A tryptophan sits at the heart of this site, on an exposed β-strand beside a helix. The target is a surface antigen domain-containing protein from Methyloceanibacter sp., and the design is a 74-residue minibinder. All structures and binding effects here come from a prediction model, not from experiments.

Target sequence: MAAASEGQQLGLSELKARLDQSDRVAAVQALDLALSELGDGVTLVWQRPERGLVGRIKPVSAFRDDKSRVCRHVVYSLALGAYQRQIEGVACREPNGSWSLG

Starting binder: QDLFILRVEKSDPEKGEEVKVTFILDSKSNLLKERVEYYKNGKLIKKEDFYGYPLVKEAIRIAERVLRRYLRMQ

Structure prediction before any mutation:
Amino acid sequence: MAAASEGQQLGLSELKARLDQSDRVAAVQALDLALSELGDGVTLVWQRPERGLVGRIKPVSAFRDDKSRVCRHVVYSLALGAYQRQIEGVACREPNGSWSLG
Amino acid sequence: QDLFILRVEKSDPEKGEEVKVTFILDSKSNLLKERVEYYKNGKLIKKEDFYGYPLVKEAIRIAERVLRRYLRMQ
């Protein structure tokens, strides 16, 4: 199993297809909580034990972009059964309080 | 029944310390239990249980302060 530097879409698409609506709500809520409330180096683990679903979110640095948005480098992983994927990226906080992944 | 678990963790490898704050919520997002665990060199040193947080966001914010307190205290 190979993970490309740009984030393997085949494994991520298959994992997304296995998530139900509650899984997706939990994942979005957890990401928002981690990026909005936690400092760098702090890991948020979230789990739906009935589903065997485990997610991990770790903000690793923060900076402001040219528009004065707060941005965070984040490492995110999700595991469900045999599927596991890790994504590294940057998310910036929009004026409405949401986070936009770049 | 659908339980939802949130855990906030941080470690300081130089000091061999780790703090975990675990929240167990029911399917309606009611906080059933919070547990704070402090580890030193892989051993559980202290465990405290708490109840009564009204909102998940507040609980997470408080957990961040707990991590910083434990990891600043040698």

The binder's first strand pairs with target residues T43 to Q47, the stretch holding that tryptophan, W46. Its second helix lies against target L33, E37 and L38. Each trial modifies the best design so far and is judged against it.

## Trial 1: Strand and first helix

What does K10I+E48S do? The modelled interface improves, and both changes are kept. Binder K10 only grazes the target, whereas I10 rests on target V42, a natural hydrophobic partner. Position 48 makes no lasting contact either way, so I10 is the likelier contributor, though it is not tested alone.

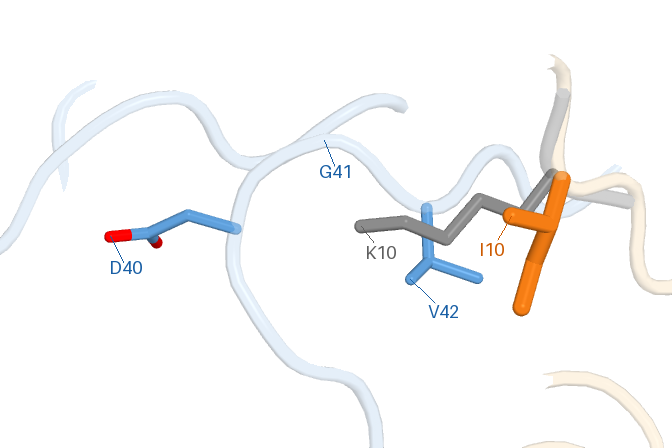
K10I near target D40, G41 and V42, with the old side chain gray, the new one orange and target residues blue. Only one of the repeated predictions is pictured each time, with dashes for its possible hydrogen bonds; only those that persist from model to model count as bonds in the text.

## Trial 2: Histidine and asparagine

How does Q1H+E9N fare? It is predicted to be very harmful, leaving no reliable binding pose. Binder Q1 is peripheral, but E9 forms a salt bridge with target R56, which neutral asparagine cannot reproduce.

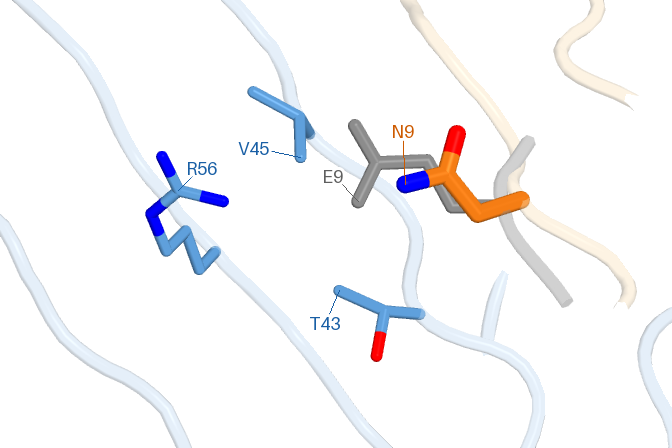
E9N with target T43, V45 and R56.

## Trial 3: Mid-strand

What about I5Q+R7Y? It badly underperforms in silico, and the binder cannot be placed with confidence. Beforehand, binder I5 touches target P49, while R7 lies across target V45 and hydrogen-bonds to Q47. Either change could unsettle the paired strands.

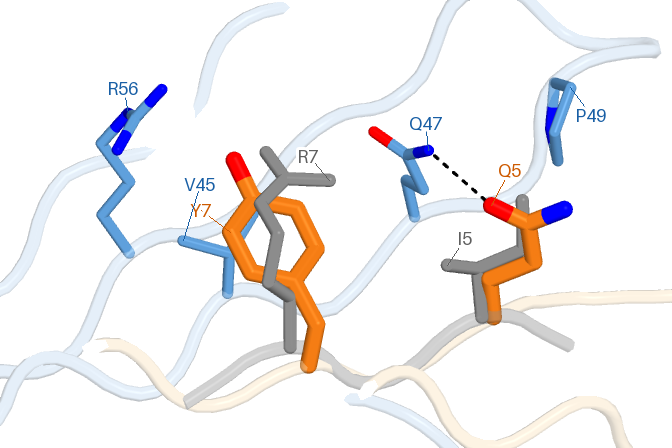
I5Q+R7Y with target V45, Q47, P49 and R56.

## Trial 4: Two charges removed

Does R7M+E64Y help? The modelled interface deteriorates sharply. Binder M7 still pairs with target V45, and Y64, on the second helix, trades target V42 for L38. However, binder E9 loses its hold on target T43, V45 and R56, which may outweigh new polar contacts elsewhere.

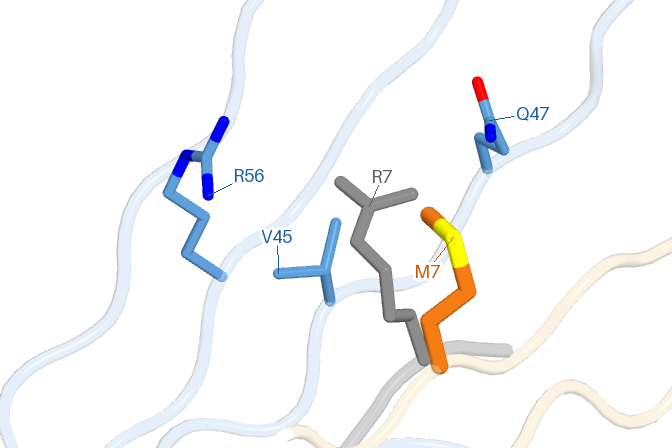
R7M with target V45, Q47 and R56.

## Trial 5: Acidic replacements

What follows from Q1E+E64D? The pair is predicted to be strongly harmful. Binder position 1 still only brushes target E50. The shorter D64 touches target L38 but loses V42 and the hydrogen bond to G39's backbone, suggesting that reach matters even when charge is preserved.

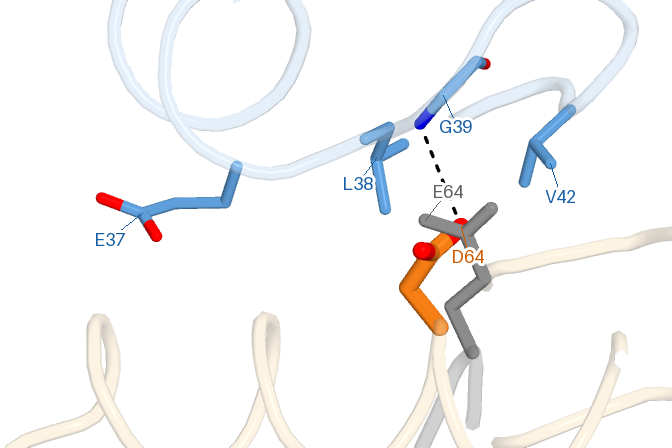
E64D with target E37, L38, G39 and V42.

## Trial 6: Tryptophan and methionine

How does L6W+E64M compare? It underperforms severely in silico, with no dependable pose. Binder L6 originally nestles against target L44 and W46, where tryptophan needs more room, and methionine lacks E64's ability to bond with the target's G39 backbone. Either could matter.

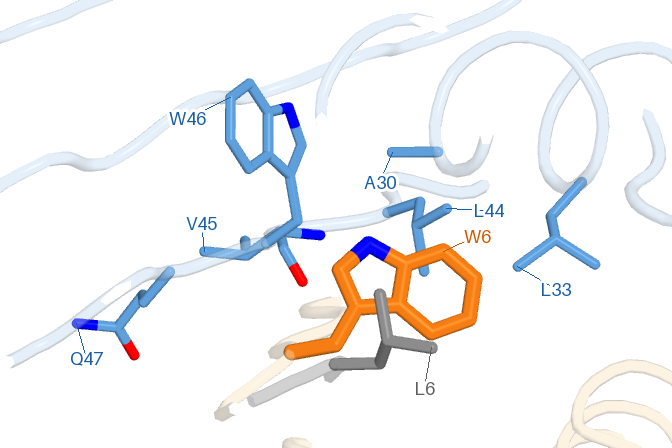
L6W laid onto the earlier design's pose, with target A30, L33, L44 and W46.

## Trial 7: One smaller, one larger

Is F4A+V8I a useful trade? It is predicted to be very harmful. Binder I8 gains packing against target L38, but A4 gives up the phenylalanine's contacts with target A26 and W46. Losing that aromatic cover plausibly costs more than an extra carbon repays.

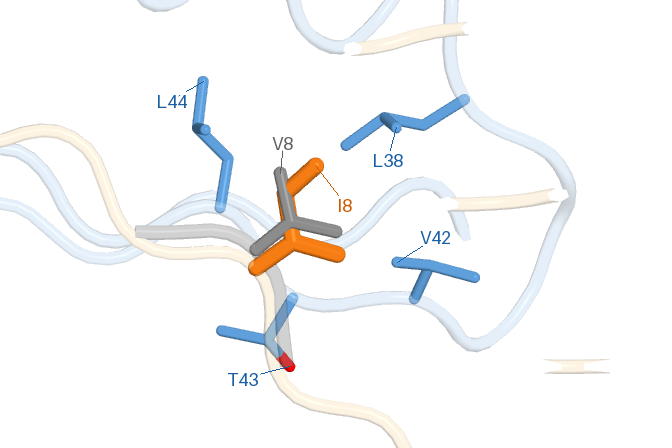
V8I with target L38, V42, T43 and L44.

## Trial 8: Asparagine and lysine

What happens with E9N+R61K? The modelled interface deteriorates drastically, and no trustworthy pose emerges. Lysine could in principle preserve binder R61's salt bridge to target E37, so suspicion falls again on N9, which has no charge to offer target R56.

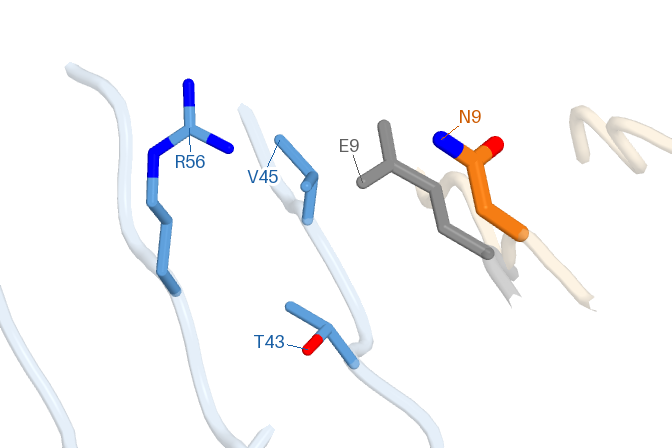
E9N beside target T43, V45 and R56.

## Trial 9: Along the second helix

Where does E64N+R68A land? It underperforms by a wide margin in silico. Binder N64 bonds to the target backbone at E37 instead of G39, and A68 drops a glancing contact with target D40 and V42. Binder E9 also slips off target V45, hinting that the disturbance reaches the strand.

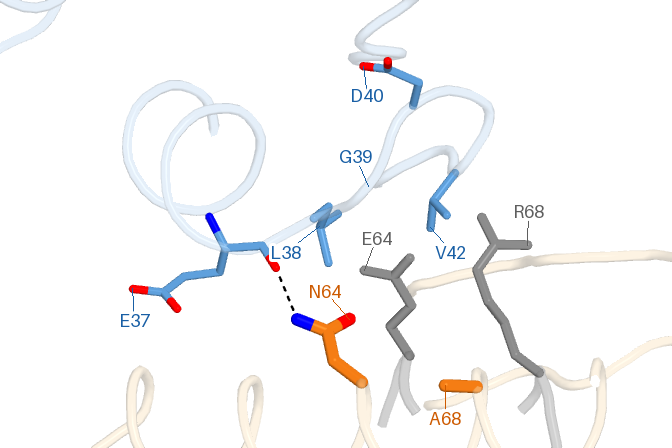
E64N+R68A with target E37, L38, G39, D40 and V42.

## Trial 10: Two isoleucines

What comes of I5M+I10R? It is predicted to be highly harmful. Binder M5 keeps its backbone bond to target Q47 but loses P49. R10 retains target V42 and adds a hydrogen bond to D40's backbone. The lost proline packing may matter, as may binder R7's lost bond to target Q47.

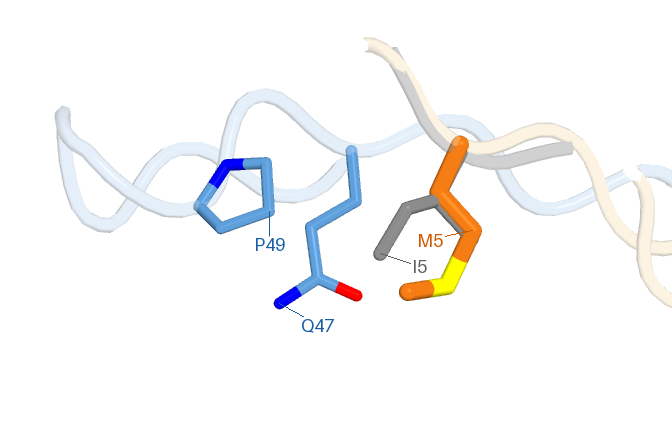
I5M with target Q47 and P49.

## Trial 11: Smaller hydrophobics

How does the design take L6A+I10V? Its modelled interface deteriorates greatly, leaving the pose uncertain. Both changes trim binder side chains that cover nonpolar target surface, L44 and W46 for position 6 and V42 for position 10, probably leaving it underpacked.

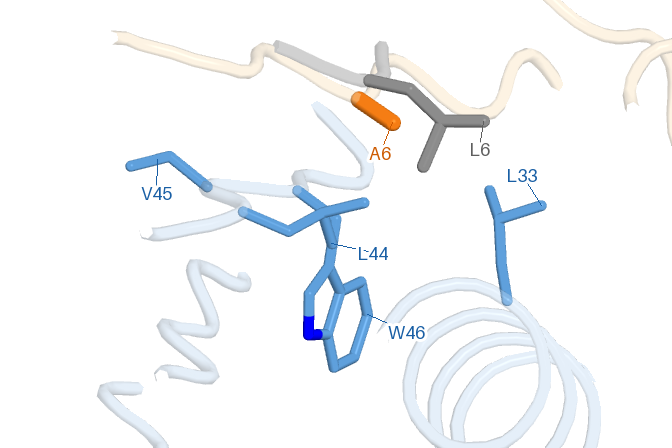
L6A with target L33, L44, V45 and W46.

## Trial 12: Larger hydrophobics

And L6W+V56L? It underperforms in silico, though less severely than the earlier tryptophan variant. Binder W6 keeps target L44 and W46 and adds Q29, A30 and L33, while L56 on the second helix also reaches L33. Yet binder E9 loses its packing on target V45, so the bulk may strain the strand pairing.

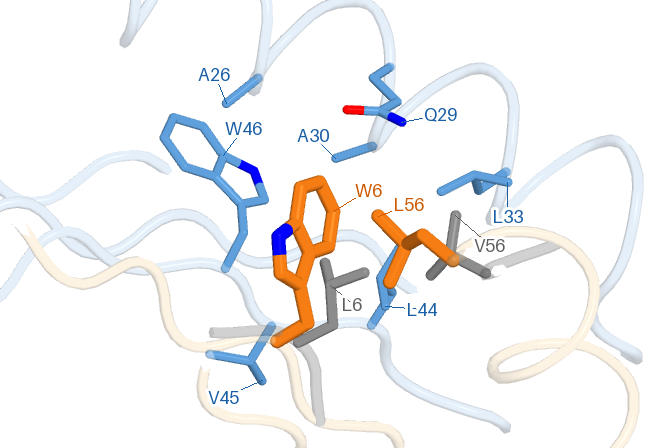
L6W+V56L with target Q29, A30, L33, L44 and W46.

## Trial 13: Moving an aromatic ring

Does F4M+R7Y pay off? It is predicted to be very harmful. Binder M4 holds target A26 and W46 but not Q47. Y7 stays on target V45 without arginine's hydrogen bond to Q47, and binder E9 loses V45. Together these losses may loosen the strand.

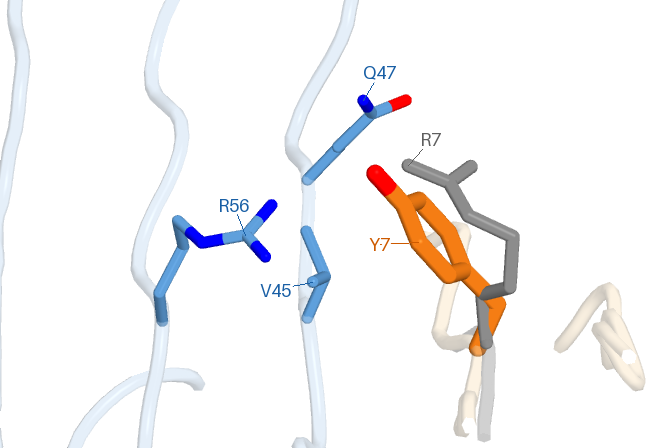
R7Y with target V45, Q47 and R56.

## Trial 14: Second and third strands

What is the effect of F23Y+R35K? It outperforms the best design so far in silico, and both changes carry forward. Neither position steadily touches the target, before or after. Elsewhere, binder F4, I5 and R65 gain contacts with target R48, Q47 and E37 respectively, while binder L6, R7 and R61 lose ones with W46, Q47 and E37. These mixed shifts do not explain the gain.

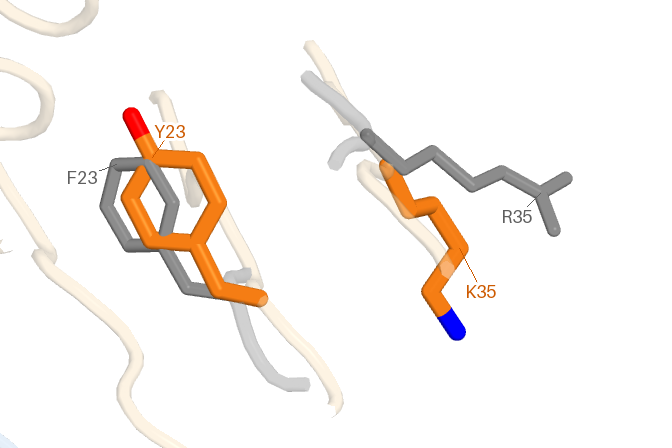
F23Y+R35K, with no target residue near enough to draw.

## Trial 15: Alanine and methionine

What does L3A+E9M bring? The modelled interface deteriorates steeply, and the pose shifts. In the binder's opening loop, A3 loses leucine's packing on target P49. M9 keeps its backbone bond to target T43 but cannot form the R56 salt bridge, and binder R65 loses its bonds to target E37.

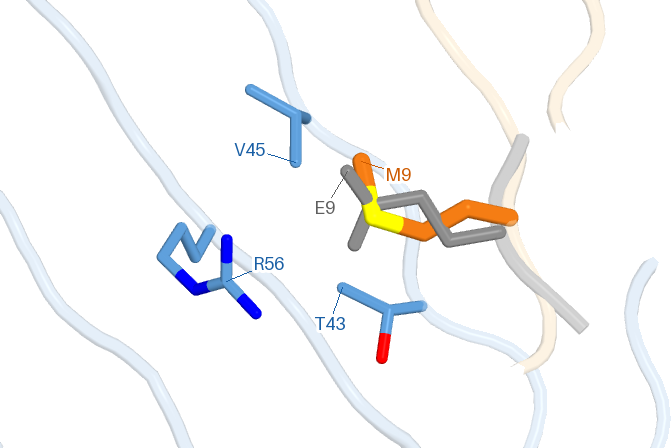
E9M with target T43, V45 and R56.

## Trial 16: Two lysines

How about L3K+I10K? It is predicted to be strongly harmful. The binder's lysines merely skim target P49 and V42, nonpolar residues that seem better served by leucine and isoleucine. The binder also moves, breaking its R65 bonds to target E37.

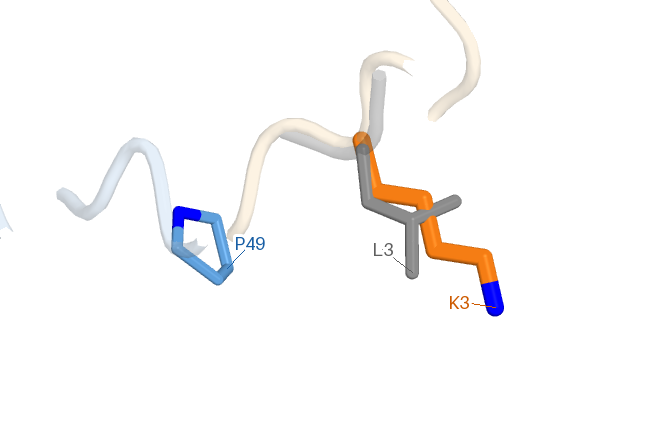
L3K with target P49.

## Trial 17: Phenylalanine and serine

What results from R7F+M73S? It underperforms heavily in silico, with no convincing placement. The changes put a rigid ring where binder R7 crosses target V45 and remove the methionine lying against target Q29, D32 and L33. Their effects cannot be separated.

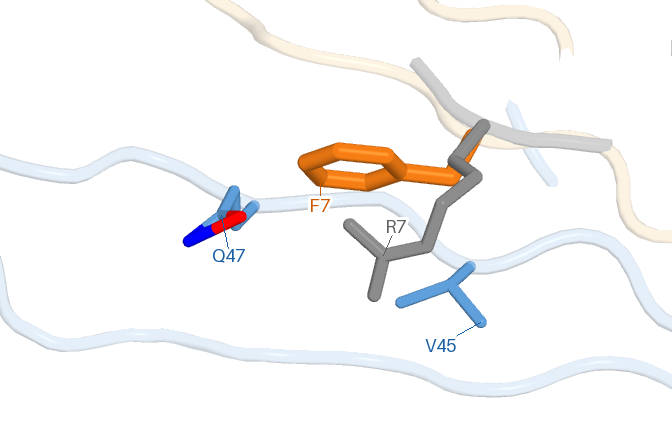
R7F with target V45 and Q47.

## What this target wants

The overall best design comes from trial 14 and carries K10I+E48S+F23Y+R35K. It far outperforms the start in silico, with a confidently predicted interface.

Final binder: QDLFILRVEISDPEKGEEVKVTYILDSKSNLLKEKVEYYKNGKLIKKSDFYGYPLVKEAIRIAERVLRRYLRMQ

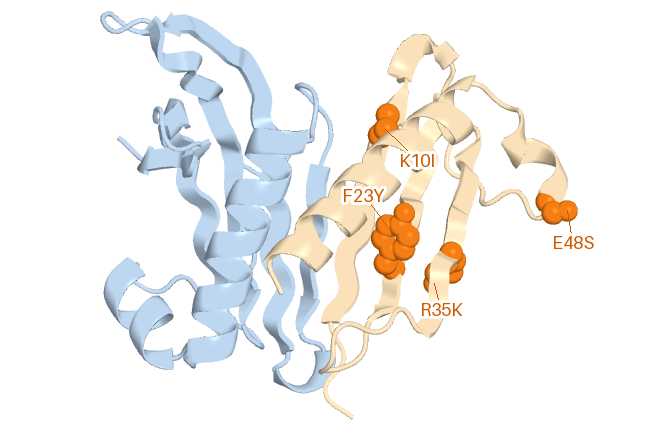
The final complex, with the target pale blue, the binder pale orange and side chains that differ from the start as orange spheres.

Because changes always come in pairs, preferences at single positions are inferences. The predictions favor a binder strand whose positions 5, 7 and 9 pair with the backbone of target Q47, V45 and T43. Around these bonds they favor hydrophobic side chains: F4 against target A26 and W46, L3 and I5 on P49, I10 on V42, and a medium-sized L6. They also favor acidic E9 opposite target R56, and long, polar R7 despite that nearby positive charge.

The binder's second helix meets the target through different residues in the starting and final models, so its lessons are more tentative. In the final one, basic R65 and R69 pair with target E37, R69 also reaches D32, and binder V66, Y70 and M73 cover target L33.

The predictions disfavor neutralizing binder E9, putting a ring at position 7, replacing E64, and shrinking or charging the hydrophobic residues along the strand. Tryptophan at position 6 is also disfavored, even when it touches more of the target.